Scientist: The target is a bacterial TfoX N-terminal domain-containing protein: MSAKKTASAIPAAKLALYDRLLATDQGIERKGATIPYTSTNGKMFTYLSPTGDLRLRLPDEDRDAFMKKYRTKPVVQSDVVMKDWVGVPSALFARTAELKPYLAMSRAYAARLGTKKGPSATSSRPGRPPAARAPARRTTPSR

The starting nanobody, numbered sequentially along its chain, is: QVQLVESGGGLVQPGRSLRLSCAASGYTFDFDFMAWYRQAPGKQRELVASIFFGSLTFYADSVKGRFTISRDNGKNTVYLQMNSLKPEDTAVYYCNVGDGGYWGQGTQVTVSS

Predicted complex (target, then binder):
């Protein structure tokens, strides 16, 4: 059976580090009535565990590189490995400037996840790039 | 737009059980966060239970051990199993996704002897 979890036990110091990181991007709102988290389009990209450990959502290659660089492990939640989530070591959590590019990366990744509605079938039309249909000659007026 | 439809409410005697369901009507969103709230007459809306990712759950102290939140894998359907119901559980129960972004219309639960 699942172990008890107490969301109200997050240390104030950990919450302060989280808010400092989130403040590096003015477009991010901290959410959560139980655990603090961030999301876009219904998809989370960061959260604090019930004990205040920062978790970060990254695409597979960036997640693997992050784990190797910082010698950290995938998140396990209720005995399930959470594939695209990684734990941020406590020492790194205090290094806001170093985490800033990863925060931006995670937000962008979640935005892409939120626009996918689980297409049951990809169009199997090989050889037709979808983005090349409407090239406007006036697509570079803002330089 | 997302519409949420709650069902499973009703009038029951104390000590009995109900199971509430909430599903997206006419559209499926894959939300990481889903929750049940309730509001009794004259009271503020309060969180009853929440579920993150289908596995990380939280409960109000007043319902711990009696209520269980769950969701179907791959579906935007969340459930609230309510056991050992008490008169103080009487309220309108609301489904919420996106942490306040989308709400259902509510389903009445009345626990009365």
């Amino acid at each position: 059976m699942s172990a008890k979890k107490t969301a109200s036990a997050i240390p104030a110091a950990k919450l302060a580090l989280y808010d400092r990181l989130l403040a590096t991007d003015q477009g991010i709102e901290r959410k959560g009535a139980t655990i603090p988290y961030t999301s876009t389009n219904g998809k989370m990209f960061t959260y604090l565990s019930p004990t205040g450990d920062l978790r970060l959502r990254l695409p597979d290659e960036d997640r693997d590189a992050f784990m190797k660089k910082y010698r950290t492990k995938p998140v396990v939640q209720s005995d399930v490995v959470m594939k695209d989530w990684v734990g941020v070591p406590s020492a790194l959590f205090a290094r806001t400037a170093e985490l800033k590019p990863y925060l931006a990366m995670s937000r962008a990744y979640a935005a892409r996840l939120g626009t996918k509605k689980g297409p049951s079938a990809t169009s199997s039309r090989p050889g037709r790039p979808p983005a090349a249909r409407a090239p406007a000659r006036r697509t570079t007026p803002s330089r | 737009q997302v519409q949420l439809v709650e069902s499973g409410g009703g009038l029951v005697q104390p000590g009995r059980s109900l199971r509430l369901s909430c599903a997206a009507s006419g559209y499926t969103f894959d939300f990481d966060f889903m929750a049940w709230y309730r509001q009794a007459p004259g009271k503020q809306r309060e969180l009853v239970a929440s579920i993150f990712f289908g596995s990380l759950t939280f409960y109000a102290d007043s319902v711990k051990g009696r209520f269980t939140i769950s969701r179907d894998n791959g579906k935007n359907t969340v459930y609230l199993q309510m056991n050992s119901l008490k008169p103080e559980d009487t309220a309108v129960y609301y489904c919420n996704v996106g942490d306040g972004g989308y709400w259902g219309q509510g389903t009445q639960v009345t626990v009365s002897s």

All structures and binding effects here come from computation, not measurement.

What happens with aspartate 32 to leucine plus phenylalanine 33 to histidine, in the binder's CDR1?

Colleague: That variant ranks far worse and cannot be docked reliably. In the parent sequence, Asp32 forms salt bridges with target Lys43 and Arg57 and hydrogen-bonds to the target backbone, while Phe33 grazes target Tyr37. Leucine cannot pair with those charges, a plausible cause, though histidine may contribute.

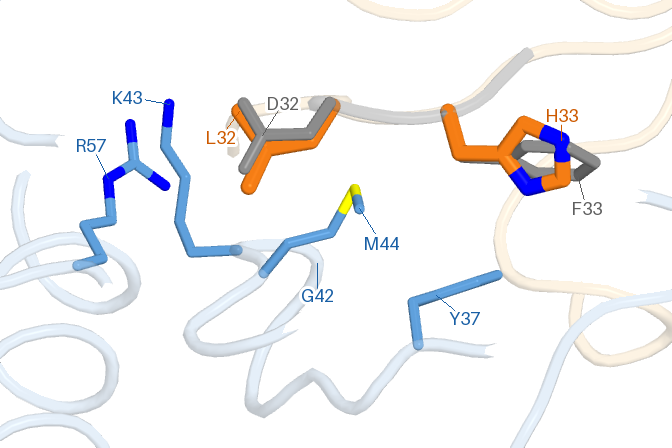
Aspartate 32 to leucine and phenylalanine 33 to histidine near target Tyr37, Lys43 and Arg57, with old side chains gray, new ones orange and target residues blue. Here and below, any dashes link polar atoms that lie close in one sampled model; the description keeps to bonds found in a majority of the models.

Scientist: And leucine 56 to isoleucine, in CDR2?

Colleague: It ranks worse. Leu56 rests against Gln77 in a target loop. Isoleucine branches closer to the backbone and may fit less well, but the variant's placement is too uncertain to tell.

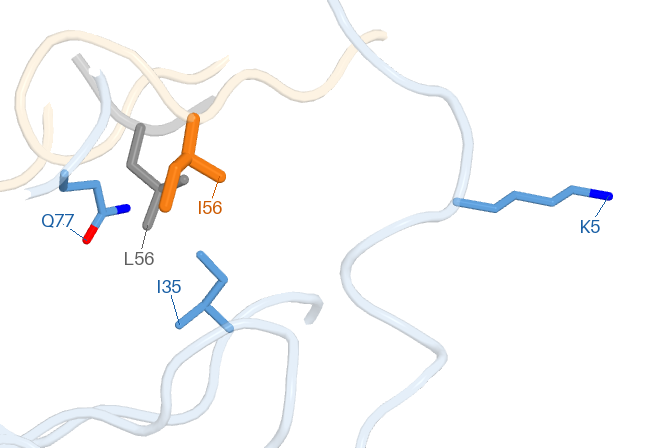
Leucine 56 to isoleucine beside target Ile35 and Gln77.

Scientist: What about serine 55 to valine, next door?

Colleague: This is expected to enhance affinity, and the variant becomes the parent sequence. Like serine, valine only brushes target Gln77 and Ser78, so local contacts explain little. The binder does shift, and its Asp99 gains a hydrogen bond to the backbone of target Gly42.

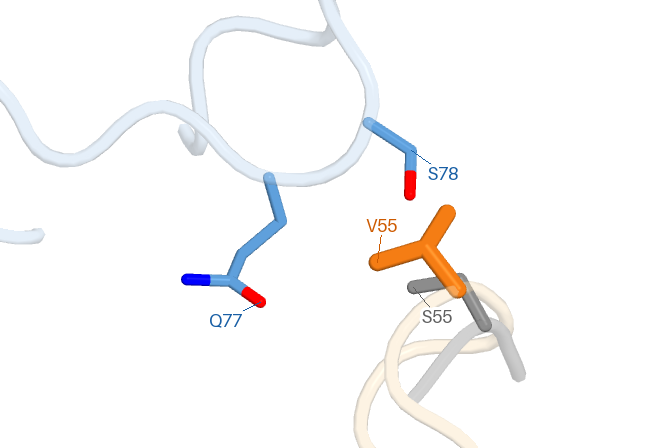
Serine 55 to valine near target Gln77 and Ser78.

Scientist: How does phenylalanine 52 to glycine fare, also in CDR2?

Colleague: It is predicted to be strongly deleterious. Phe52 lies against target Ile35, Tyr37 and Met44, a hydrophobic patch suited to its ring. Glycine leaves nothing to cover that patch, which probably explains why no dependable binding position emerges.

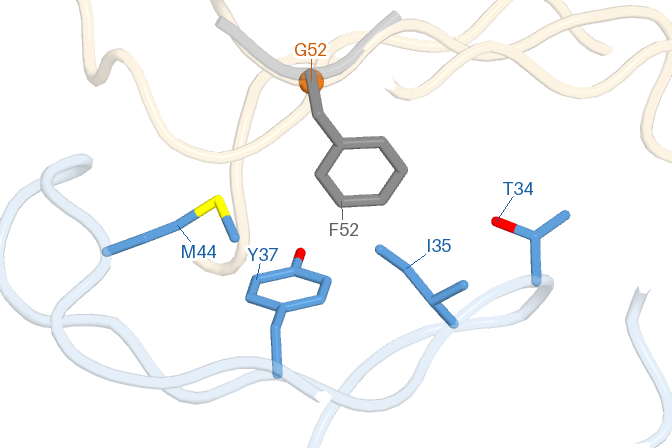
Phenylalanine 52 to glycine by target Ile35, Tyr37 and Met44.

Scientist: And phenylalanine 52 to proline, with phenylalanine 29 to tyrosine in CDR1?

Colleague: The pair ranks far worse, without a trustworthy modelled complex. Phe29 only skims target Asn41 and Gly114, so I suspect proline, which removes the well-packed aromatic ring and constrains the backbone. The edits are not separated, though.

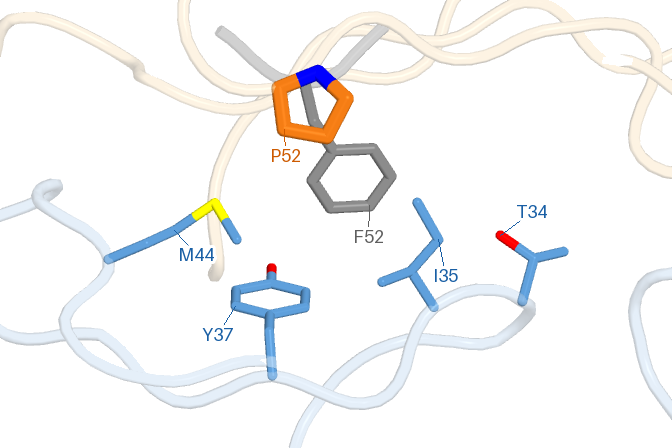
Phenylalanine 52 to proline by target Ile35, Tyr37 and Met44.

Scientist: What of phenylalanine 29 to glutamate with phenylalanine 33 to isoleucine?

Colleague: They are predicted to be neutral, so the parent sequence stays. Glu29 gains a salt bridge with target Lys43, and Ile33 settles against target Tyr37 and Met44. But the binder shifts, and its Asp32 loses its own bridge to Lys43 and its backbone bond to target Gly42. Gains and losses may cancel.

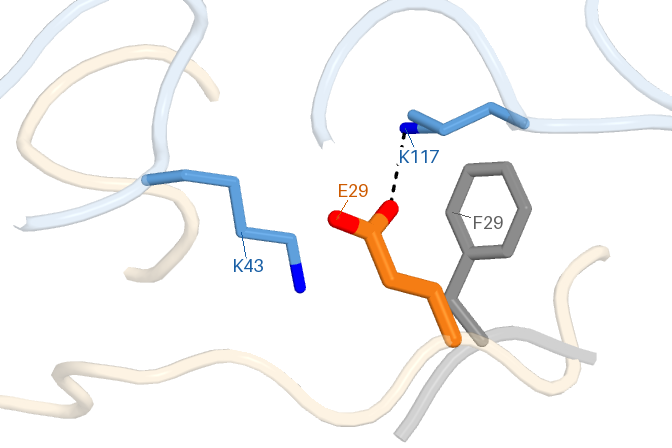
Phenylalanine 29 to glutamate near target Lys43 and Lys117.

Scientist: Suppose we change phenylalanine 58 to tryptophan, in CDR2?

Colleague: That is expected to reduce affinity sharply. Phe58 nestles among target loop residues Thr34, Ile35 and Pro50. Tryptophan touches and hydrogen-bonds to Thr34 but leaves the other two as the binder moves. The new bond apparently cannot repay the lost nonpolar packing.

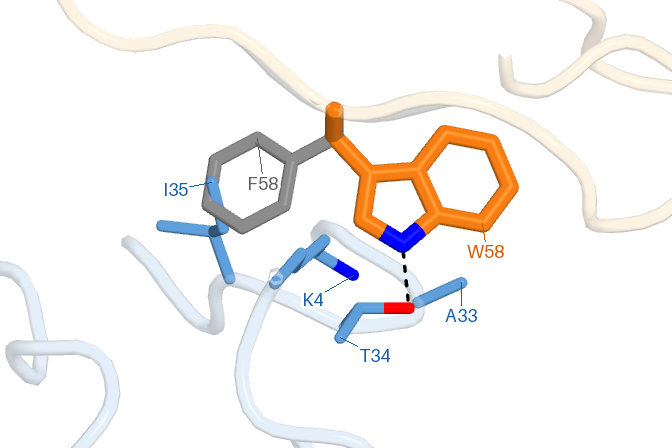
Phenylalanine 58 to tryptophan beside target Thr34 and Ile35.

Scientist: In CDR3, what does aspartate 99 to leucine do?

Colleague: It ranks far worse. Asp99 forms a salt bridge with target Lys31 and hydrogen bonds with target Ser39 and the Gly42 backbone. Leucine's side chain can make none of these, which likely explains the variant's uncertain placement.

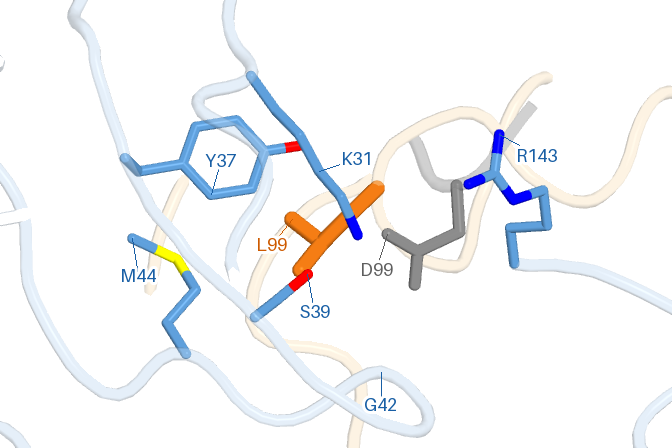
Aspartate 99 to leucine near target Lys31, Ser39 and Gly42.

Scientist: And phenylalanine 53 to tryptophan, in CDR2?

Colleague: The edit is predicted to be deleterious. Both rings contact target Met44, Tyr47, Met82 and Trp85, and binder Phe33 even gains packing against target Tyr37. The contacts don't explain the decline; perhaps tryptophan is too bulky for this hydrophobic cluster.

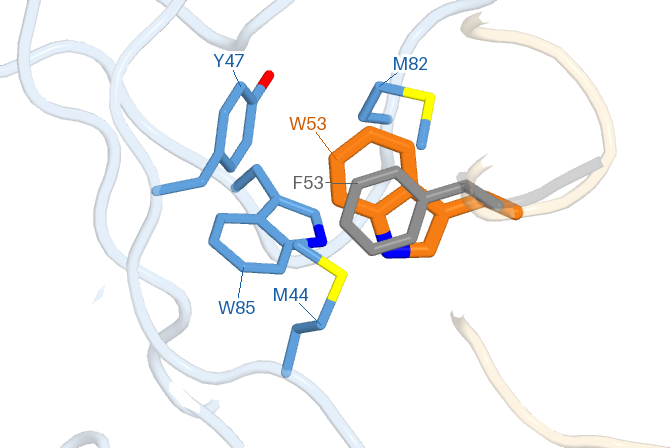
Phenylalanine 53 to tryptophan among target Met44, Tyr47, Met82 and Trp85.

Scientist: How about glycine 100 to aspartate, in CDR3?

Colleague: It ranks about the same and is not kept. Gly100 has no lasting contact, and aspartate merely approaches target Lys31. Binder Asp99 leans onto that lysine and loses its bond to target Gly42, suggesting that this bond is dispensable.

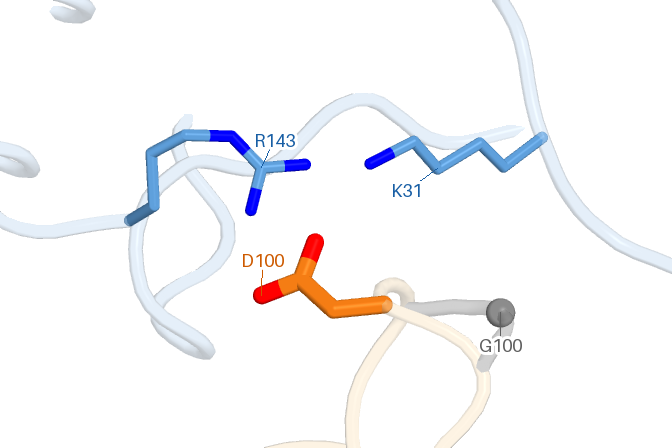
Glycine 100 to aspartate near target Lys31 and Arg143.

Scientist: What about leucine 56 to tyrosine, with tyrosine 102 to phenylalanine in CDR3?

Colleague: Together they are expected to reduce affinity greatly. Tyr56 keeps leucine's contact with target Gln77 and adds a hydrogen bond, while binder position 102 stays clear of the target either way. The binder shifts, possibly to accommodate the larger residue 56, but the contacts offer no clear cause.

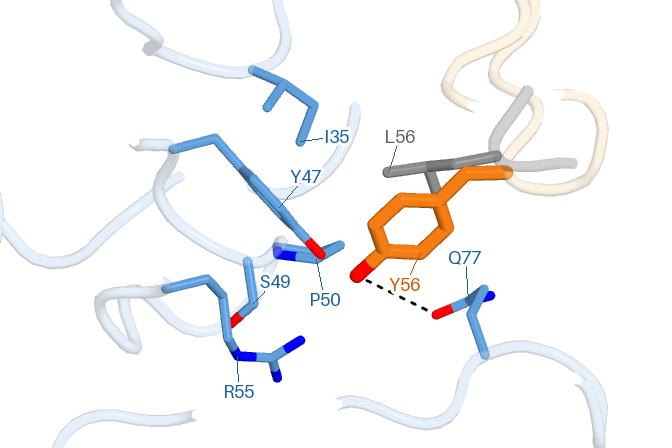
Leucine 56 to tyrosine near target Ile35, Tyr47 and Gln77.

Scientist: And phenylalanine 53 to threonine?

Colleague: This variant ranks far worse. Threonine reaches only target Trp85, giving up Met44, Tyr47 and Met82. As the binder moves, its Asp99 also loses its salt bridge and hydrogen bonds. A short, polar side chain seems unable to hold the binder against this cluster.

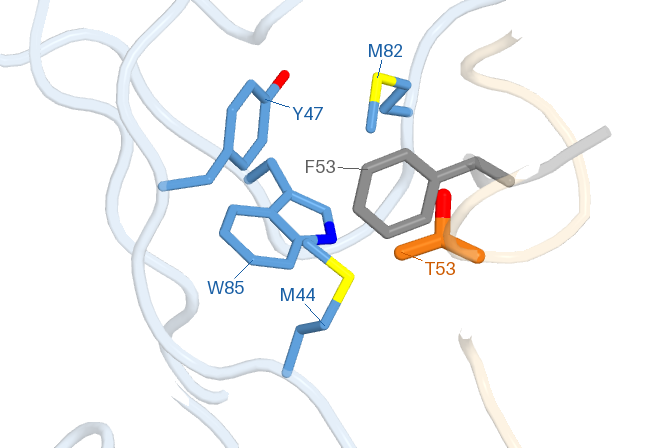
Phenylalanine 53 to threonine by target Met44, Tyr47, Met82 and Trp85.

Scientist: What does aspartate 32 to tyrosine do?

Colleague: It is predicted to be strongly deleterious. Tyrosine lies against target Met44 and Trp85 in a different binding arrangement, without aspartate's salt bridges or hydrogen bonds. This single edit supports the idea that the site beside target Lys43 and Arg57 favors a small acid.

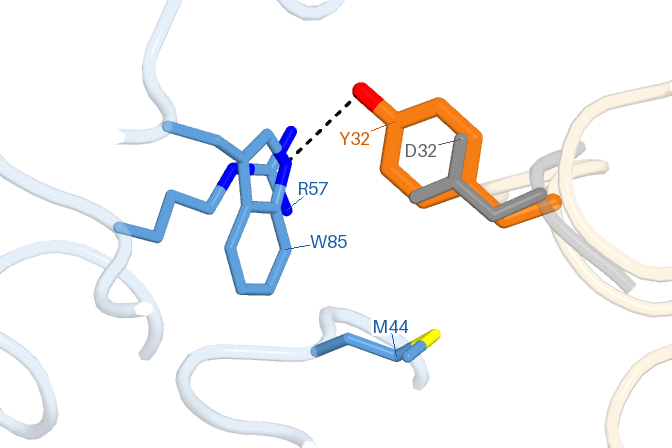
Aspartate 32 to tyrosine near target Met44, Arg57 and Trp85.

Scientist: And phenylalanine 29 to tyrosine with phenylalanine 31 to asparagine, both in CDR1?

Colleague: They rank far worse. Tyr29 loses even the faint contacts of Phe29. Phe31 lightly touches target Gly42, whereas Asn31 drifts toward target Met44, Arg57 and Asp84. The shifted binder gains contacts with target Thr34 and Tyr37 elsewhere. The original rings may help shape CDR1, but neither edit can be singled out.

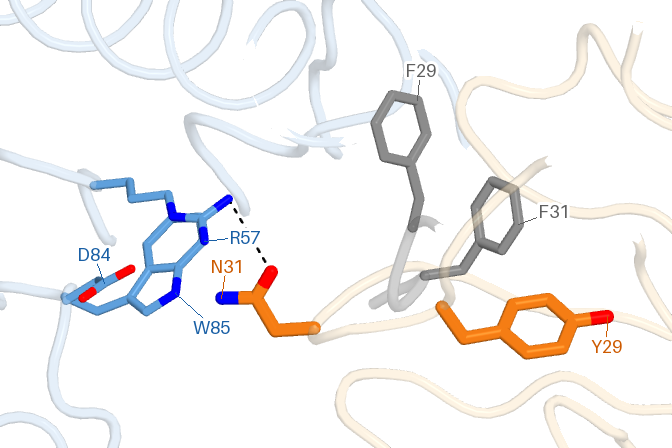
Phenylalanine 31 to asparagine and phenylalanine 29 to tyrosine, with target Arg57, Asp84 and Trp85.

Scientist: How do phenylalanine 33 to tyrosine and phenylalanine 52 to isoleucine fare?

Colleague: A large reduction in affinity is expected. Tyr33 sits more firmly against target Tyr37, but Ile52 loses that residue, keeping Ile35 and Met44. Binder Phe58 also slips off target Pro50. This fits a preference for phenylalanine at 52, though the edits share the result.

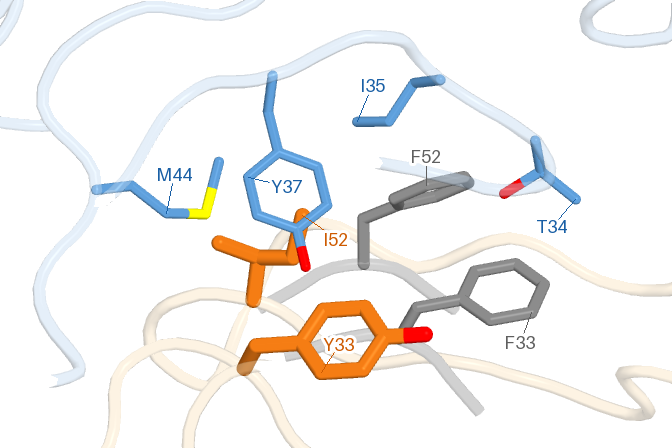
Phenylalanine 52 to isoleucine and phenylalanine 33 to tyrosine by target Ile35, Tyr37 and Met44.

Scientist: What about aspartate 99 to arginine?

Colleague: It ranks far worse, and no credible docking is found. A long, positive side chain replaces the acid paired with target Lys31, probably turning attraction into repulsion. As with leucine, aspartate's polar network has no evident substitute.

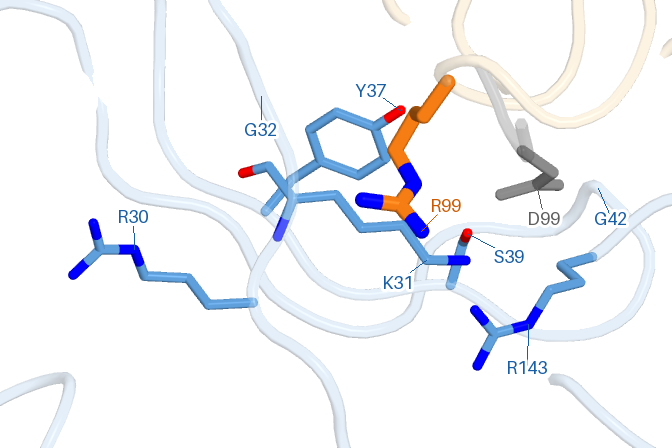
Aspartate 99 to arginine near target Lys31, Ser39 and Gly42.

Scientist: And phenylalanine 33 to methionine, with serine 50 to leucine in CDR2?

Colleague: The combination is predicted to be highly deleterious. Phe33 and Ser50 only graze target Tyr37 and Thr34, respectively. Leucine might crowd its neighbors, but the variant cannot be placed with confidence, leaving the cause open.

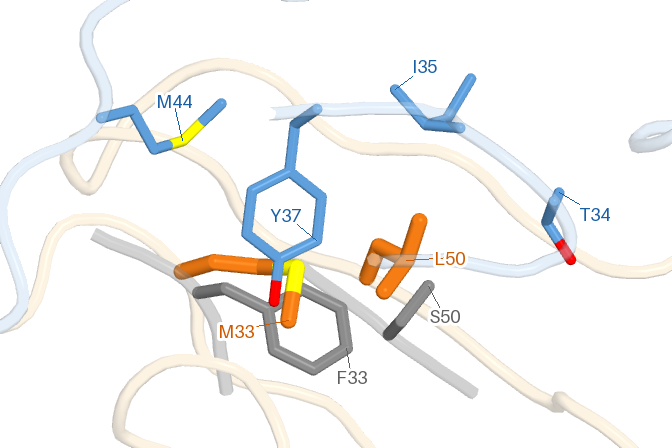
Phenylalanine 33 to methionine and serine 50 to leucine near target Thr34, Ile35 and Tyr37.

Scientist: What happens with aspartate 30 to serine in CDR1, plus phenylalanine 53 to leucine?

Colleague: This variant ranks better and becomes the parent sequence. Asp30 has by now only slight contact with target Gly42 and Lys43, whereas Ser30 hydrogen-bonds to Lys43, including through the backbone. Leu53 keeps target Met44, Tyr47, Met82 and Trp85, so an aromatic ring seems unnecessary there. The binder shifts, bringing its Val55 against target Gln77 and Met82 and its Phe33 against target Tyr37, while Asp99 releases target Gly42. Either edit, or both, could account for the gain.

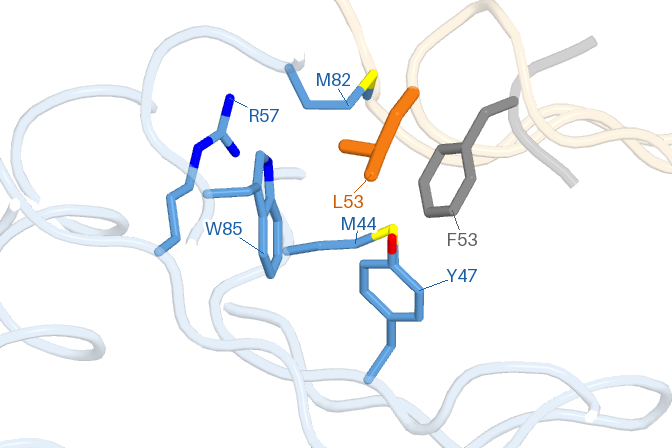
Phenylalanine 53 to leucine among target Met44, Tyr47, Met82 and Trp85.

Scientist: Which design is best overall?

Colleague: The one carrying serine 55 to valine, aspartate 30 to serine and phenylalanine 53 to leucine. It ranks far better than the start, with moderate confidence in its predicted interface.

Its sequence is: QVQLVESGGGLVQPGRSLRLSCAASGYTFSFDFMAWYRQAPGKQRELVASIFLGVLTFYADSVKGRFTISRDNGKNTVYLQMNSLKPEDTAVYYCNVGDGGYWGQGTQVTVSS

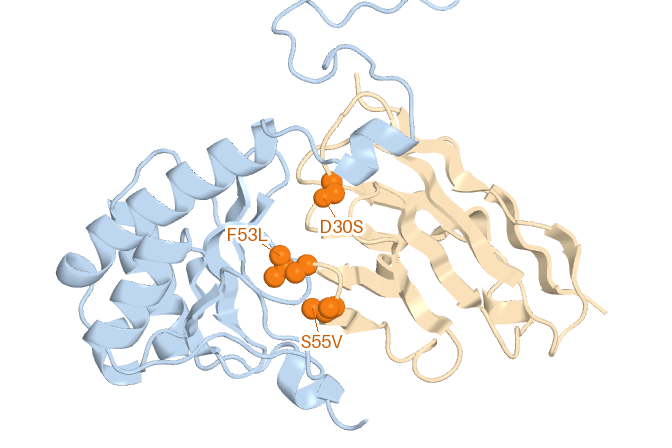
The final complex, with the target pale blue, the binder pale orange and side chains that differ from the start as orange spheres.

Scientist: So what does this target want from a binder?

Colleague: The predictions favor well-fitted hydrophobic side chains in CDR2, supported by acids in the other loops. Binder Phe52 covers target Ile35, Tyr37 and Met44, and binder Phe58 fits target Thr34, Ile35 and Pro50. Position 53 suits a medium-sized hydrophobe, leucine or phenylalanine, against target Met44, Tyr47, Met82 and Trp85. Valine at 55 and leucine at 56 suit the target loop around Gln77.

On the polar side, they favor binder Asp32 facing target Lys43 and Arg57, and binder Asp99 facing target Lys31 and Ser39. Serine at 30 can hydrogen-bond to Lys43, though its benefit appears only alongside Leu53.

They argue against replacing either acid with a hydrophobic or bulky residue, reversing the charge at 99, shrinking 52, making 53 small and polar, or putting tryptophan at 53 or 58. An added hydrogen bond alone is no sign of better predicted binding, especially when it costs nonpolar packing.